The target is an ABM domain-containing protein: MIANTPAPPYYAVIFSSLRTDGDHGYGEAAARMLELAREQPGFLGVESAQEDGLGITVSYWRSEADILAWKQQAEHRAVREQGRATWYSAFQTRVCKVERAYAFQGQ

The starting binder is a nanobody, numbered sequentially along its chain: QVQLVESGGGLVQAGGSLRLSCVVSGSIGSSYALGWYRQAPGKQRELVAAIDSRDSTYYVDSVKGRFTISKDNAKKTVYLQMNSLKPEDTADYFCNLDDSSNGRGDVWGQGTQVTVSS

Computed backbone of the complex, before any changes:
Amino acid sequence: MIANTPAPPYYAVIFSSLRTDGDHGYGEAAARMLELAREQPGFLGVESAQEDGLGITVSYWRSEADILAWKQQAEHRAVREQGRATWYSAFQTRVCKVERAYAFQGQ
Amino acid sequence: QVQLVESGGGLVQAGGSLRLSCVVSGSIGSSYALGWYRQAPGKQRELVAAIDSRDSTYYVDSVKGRFTISKDNAKKTVYLQMNSLKPEDTADYFCNLDDSSNGRGDVWGQGTQVTVSS
């Protein structure tokens, strides 16, 4: 599902991760974080894809302040710590400003 | 500089209550997170409760319904009210601040010991 973002500028957070074996509660936690993110001030959308243990999630935000508040959200912090301990062998987070965007909708 | 000073620990009988306080001295940003962690001997430090600048809270399952985190913005103080204490709650309790808006990583207090006797 492609996120329906407003006209630029806005911000993107790219989370690229490598999973360890097994679920260990990952699926439930990920679903809860998606629900919670949708309720956060400044949330604009999210896109996620996974293949062979590689996950890429891109979330879209109105401002850098909204990204920081999401990082600091109490429940999200707890899940982030669990991920470091259990679910991920590696990850990288990149914060980007989206200055231009183009869309195509086929018929 | 930002410093965290915990108080309120001590020895208490099982079933009792304690209130931990953590005073934040120094200047902090408008976007922050505060939390209480605990560490029992031979165990890893675990997050017990957290509260952010937008008043969102978190509790680890083992303390839900018994512990309450709150803050007083005017006093720059975070509290942990611990009720119905069990021997399993015995640990060093640490206050933590995420002050990333000022370019700092996590700031930790020195901790306060809570001992729950049976």

Every structure and effect on binding described here was predicted by computation, not measured.

The first candidate combined R54->M and T57->L in the binder's CDR2, and it ranked lower than the starting design, which remained the running best. R54 had rested against target P41 and A69 and formed a salt bridge with target D66, while T57 only grazed target A74. The variant could not be placed reliably. Methionine cannot form a salt bridge, but either change could have been responsible.

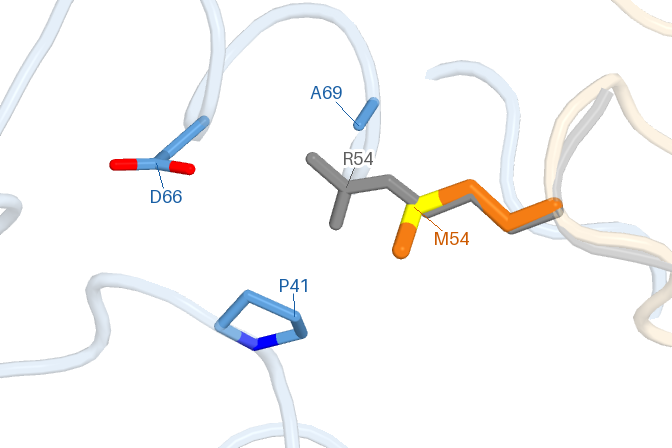
R54->M laid onto the earlier pose near target P41, D66 and A69, with the old side chain gray, the new one orange and target residues blue. These views use one predicted model apiece and draw its polar contacts as dashes; the text counts only contacts that most of the models share.

With A33->S in CDR1 and S100->G and N102->Y in CDR3, the modelled interface improved, and all three were carried forward. Binder S33 kept alanine's contact with target Q72, and the now polar residue also hydrogen-bonded to target R77. G100 gave up serine's hydrogen bond to target K71, and Y102 had no steady partner. The bond to R77 was a plausible source of the gain, though it was not tested alone.

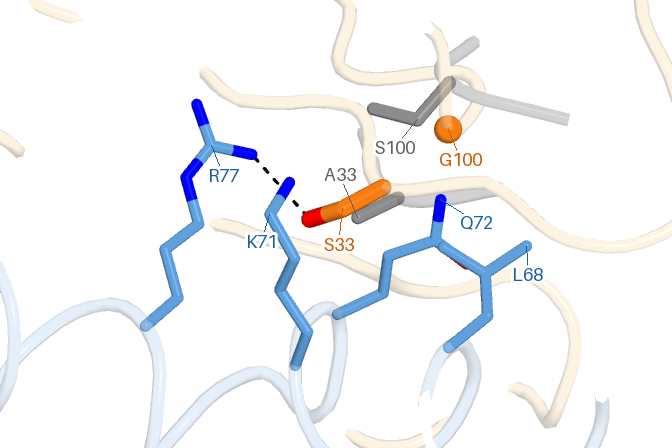
A33->S and S100->G with target L68, K71, Q72 and R77.

Y58->L in CDR2 ranked far lower and was dropped. The tyrosine had lain against target A74 and A78, and without it no dependable pose emerged. These small helical side chains probably offer a flat surface that a ring covers better than a branched leucine.

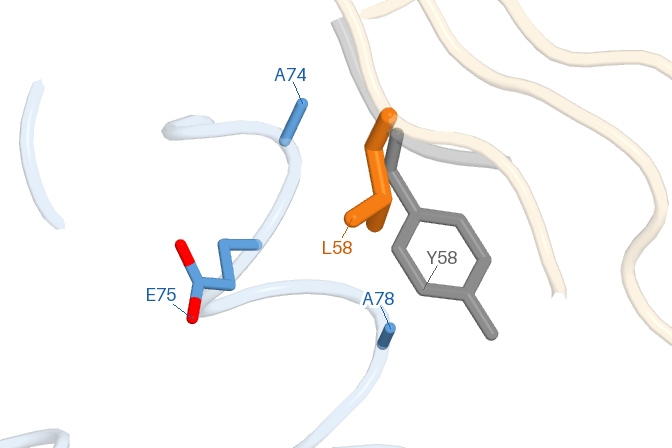
Y58->L laid onto the earlier pose beside target A74, E75 and A78.

The next candidate paired D52->R in CDR2 with N96->Y in CDR3. The modelled interface deteriorated sharply, and neither was kept. Binder D52 had hydrogen-bonded to the backbone of target A74, and N96 to target R77. Both replacements were much bulkier, and crowding at either site might explain why the binder's placement became uncertain.

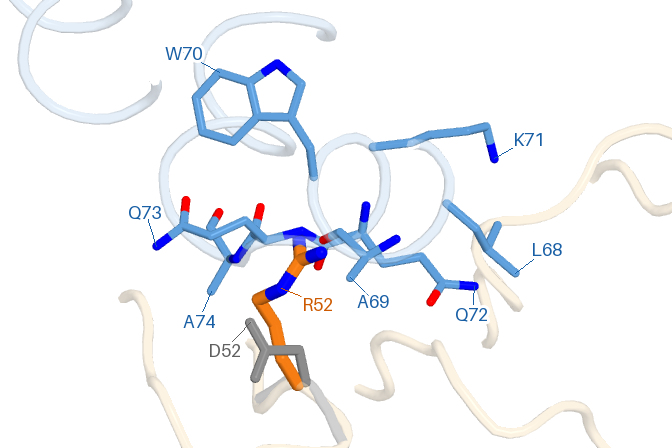
D52->R laid onto the earlier pose beside target L68 and A69 through A74.

S56->N in CDR2 with S101->Y in CDR3 ranked higher and became the running best. Binder position 56 lost its hydrogen bond to target Q73, but position 101, previously without a steady contact, now leaned on target E64 and L68. The backbone of binder G100 also gained a hydrogen bond to target K71. The added aromatic surface may have outweighed the lost bond.

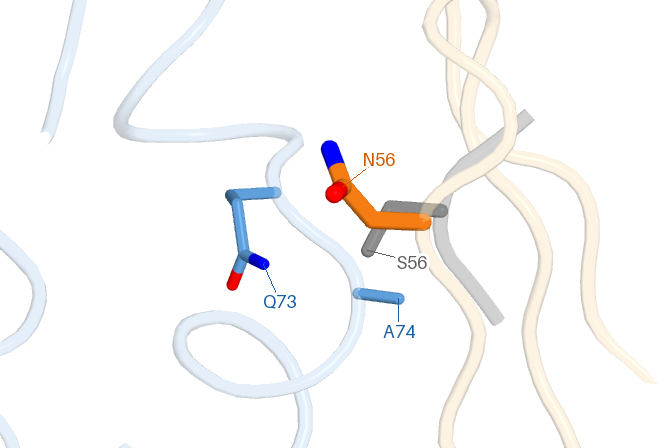
S56->N beside target Q73 and A74.

G100->L in CDR3 made the modelled interface much worse and was discarded. The glycine's backbone bond to target K71 gave way to a complex with no trustworthy pose. Glycine takes little room and allows unusual backbone angles, and either property could have mattered here.

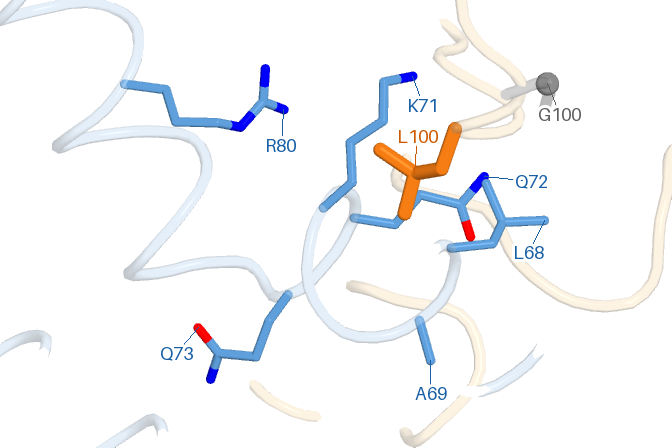
G100->L laid onto the earlier pose near target L68, K71, Q72 and R80.

A candidate carrying G35->D in CDR1 with N96->E and Y101->L in CDR3 ranked far below the running best and was set aside. Binder G35 had brushed target R77, N96 had hydrogen-bonded to it, and Y101 had covered target E64 and L68. Acids near an arginine might seem attractive, but they need room and suitable geometry. No reliable pose remained to separate the effects.

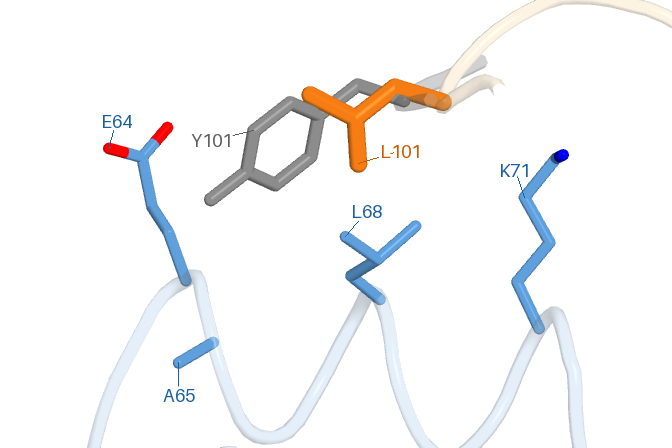
Y101->L with target E64, A65, L68 and K71.

When G35->D was combined with G100->A, the modelled interface deteriorated severely, and the running best stood. The binder again had no convincing placement. Each change added a side chain where there had been none, one near target R77 and the other at the backbone bond to target K71, so neither could be singled out.

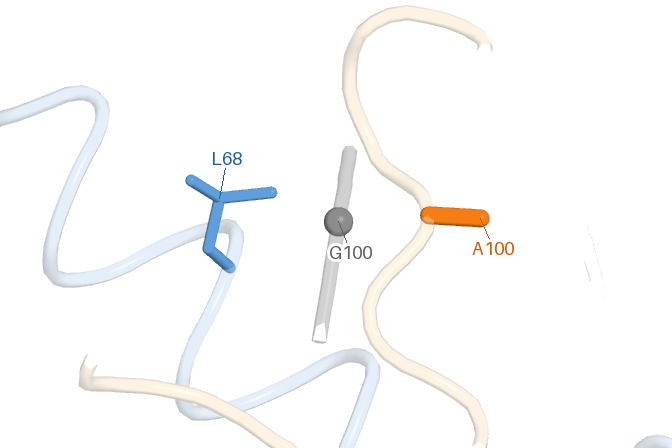
G100->A near target L68.

N96->V in CDR3 left the ranking about level and was not adopted. Valine only grazed target R77, and binder S33 lost its hydrogen bonds to R77 and the target Q72 backbone. Binder D106, however, gained a salt bridge to R77, which may have compensated. The asparagine's own hydrogen bond therefore appeared dispensable.

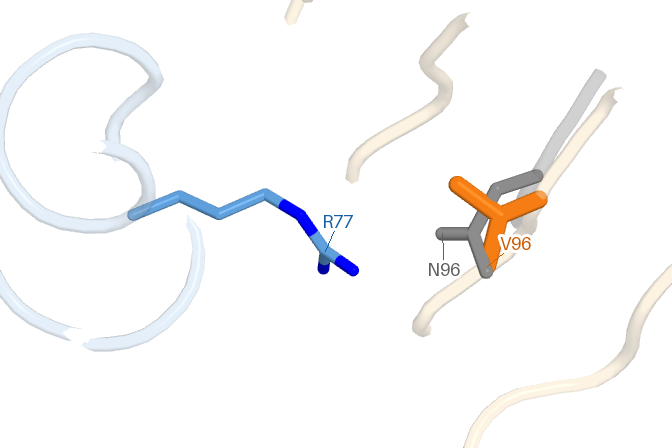
N96->V beside target R77.

R104->V in CDR3 improved the modelled interface and was retained. Neither residue touched the target steadily, so the contacts did not explain the gain. Removing a positive charge might suit a site bearing target K71, R77 and R80.

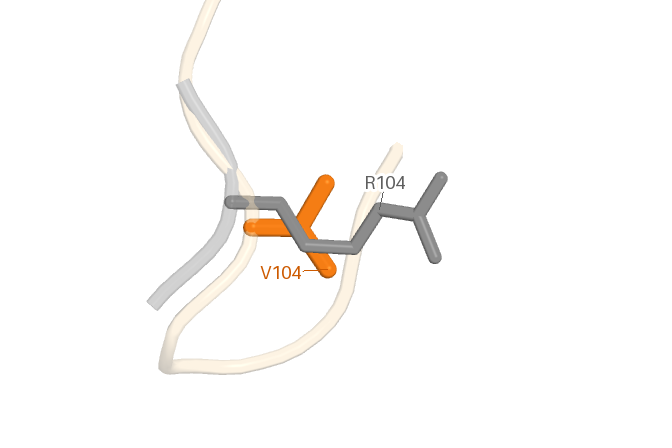
R104->V, with no target residue close enough to be drawn.

S31->T and L34->S, both in CDR1, together ranked much lower and were not kept. Binder S31 had touched target L68 and hydrogen-bonded to target Q72 through backbone and side chain, whereas threonine merely skimmed them. Position 34 stayed marginal to target R77. Binder Y32 and S33 lost backbone bonds to target Q72 and R77, respectively, and binder D98 lost its salt bridge to target R80, suggesting a disturbance beyond the changed residues.

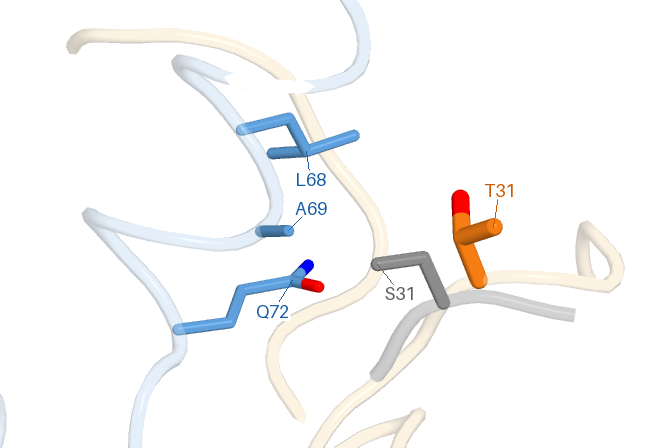
S31->T with target L68, A69 and Q72.

R54->A in CDR2 caused a large deterioration in the modelled interface and was abandoned. The arginine, by then hydrogen-bonded to target Q40, was replaced by a residue with no steady contact, and the binder took a different pose. Its long, polar side chain probably helped fix the binder's orientation, a reading consistent with the earlier methionine candidate.

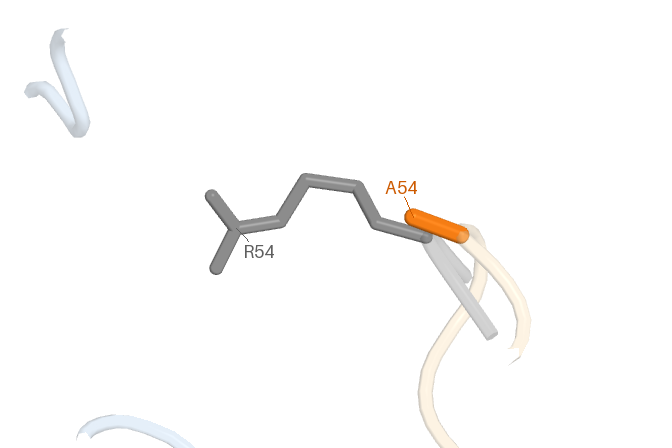
R54->A with the old binder laid onto the new pose and no target residue close enough to be drawn.

The candidate with G105->E in CDR3 ranked higher and took over as the running best. Neither glycine nor glutamate made a steady target contact, leaving the cause open. Like R104->V, the change made the loop more negative, which might complement the target's basic residues from a distance.

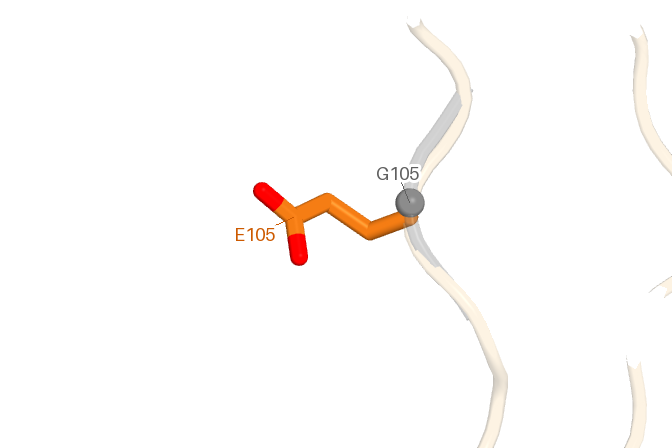
G105->E, with no target residue close enough to be drawn.

S31->T, this time alone, ranked lower and was left behind. Threonine kept a hydrogen bond to target Q72 but lost serine's backbone bond to it and the contact with target L68. The extra methyl group apparently spoiled a close fit. The drop was smaller than with L34->S included, although the running best had changed in between.

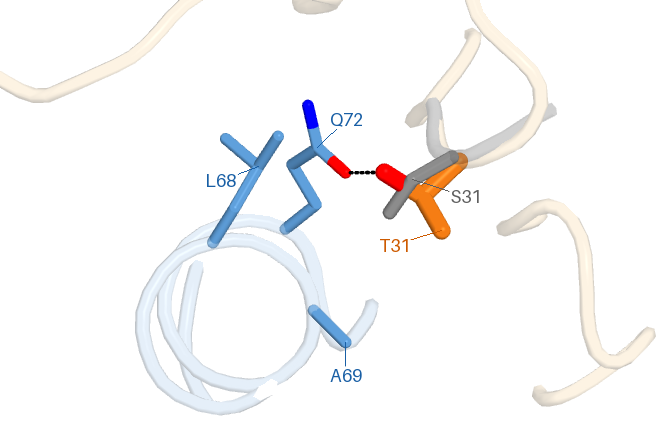
S31->T near target L68, A69 and Q72.

With D52->Q in CDR2, the modelled interface deteriorated greatly, so aspartate stayed. It had nestled against target Q73 and bonded to the backbone of target A74, whereas glutamine bonded to the backbone of target A69. Binder S33 lost hydrogen bonds to target Q72 and R77, and Y37 lost its packing against target E81. New salt bridges from binder D98 and D106 to R77, and a contact between binder L47 and A74, did not make up for this. A short carboxylate seemed the better match for that backbone site.

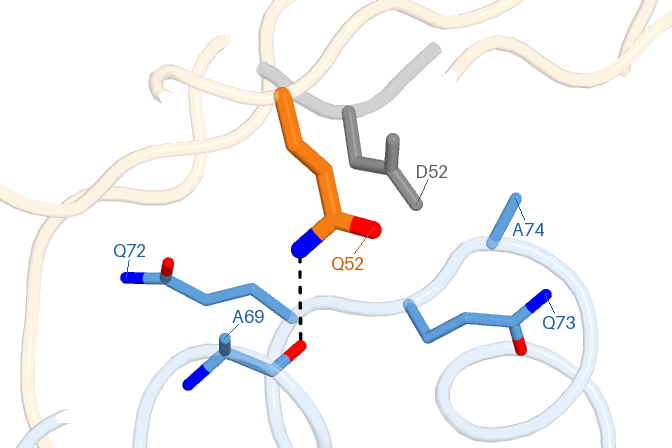
D52->Q with target A69, Q72, Q73 and A74.

Y102->L in CDR3 ranked far lower and was not taken up. Although it had no steady contact when introduced, the tyrosine now lay across target I67, K71 and T93. Leucine reached only K71, suggesting that the larger ring was needed to span from the target's helix to its strand.

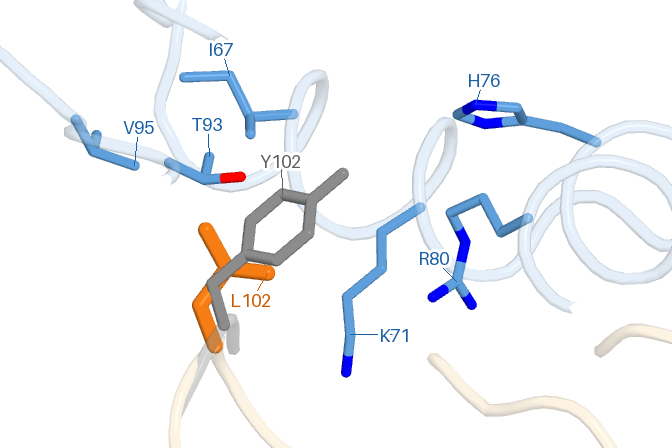
Y102->L among target I67, K71, H76, R80, T93 and V95.

For G100->Y in CDR3, the modelled interface was much poorer, and glycine remained. Tyrosine lost the backbone bond to target K71 and only brushed target L68 and Q72. Binder S31 also lost its L68 contact and backbone bond to Q72, and binder D52 its contact with target Q73. As with leucine, the bulk probably kept the loop from settling against the helix.

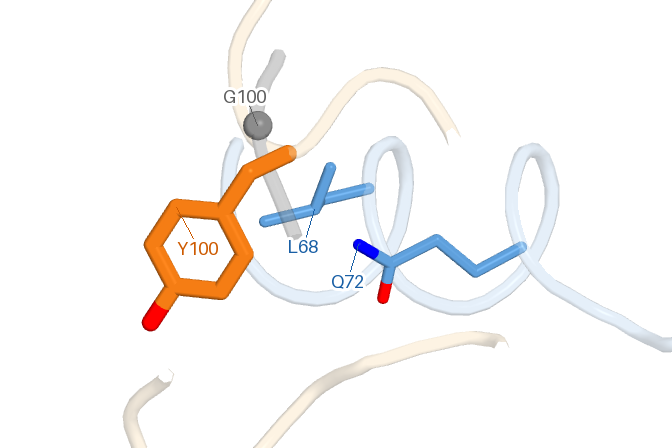
G100->Y near target L68 and Q72.

A candidate combining S31->W, D52->L and N96->H, one in each CDR, ranked far lower and was discarded. The original residues had hydrogen-bonded to target Q72, A74 and R77, respectively, and the variant could not be positioned with confidence. This agreed with the sensitivity already seen at binder positions 31 and 52, without isolating a cause.

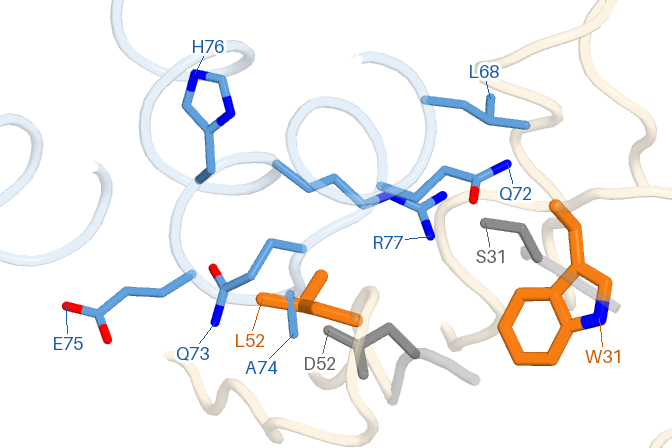
D52->L and S31->W laid onto the earlier pose near target L68 and Q72 through R77.

The best design overall carried A33->S, S56->N, S100->G, S101->Y, N102->Y, R104->V and G105->E. It ranked far higher than the start, and its interface was predicted with confidence: QVQLVESGGGLVQAGGSLRLSCVVSGSIGSSYSLGWYRQAPGKQRELVAAIDSRDNTYYVDSVKGRFTISKDNAKKTVYLQMNSLKPEDTADYFCNLDDGYYGVEDVWGQGTQVTVSS

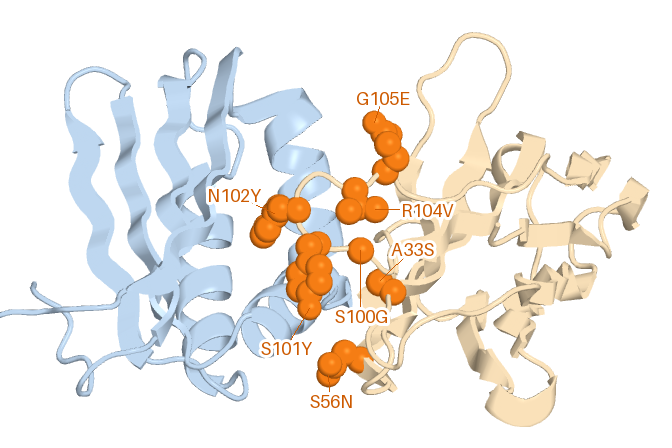
The final complex, with the target pale blue, the binder pale orange and side chains that differ from the start as orange spheres.

For this target, the predictions favor small polar residues around Q72 and R77, as supplied by binder S31 and S33. They favor a short acid at binder position 52 for the target A74 backbone, arginine at 54 reaching toward target P41, and glycine at 100 beside target K71. Binder D98, paired with target K71 and R80, and framework Y37, bonded to target R77 and E81, also carry the modelled interface, though neither was varied.

Around this polar center, the predictions favor aromatic rings: binder Y58 over target A74 and A78, Y102 across target I67, K71 and T93, and, on less direct evidence, Y101 against target E64 and L68. A less positive CDR3 may also help. They disfavor leucine in place of the rings at binder positions 58 and 102, truncation at 54, and added bulk at 31, 52 or 100.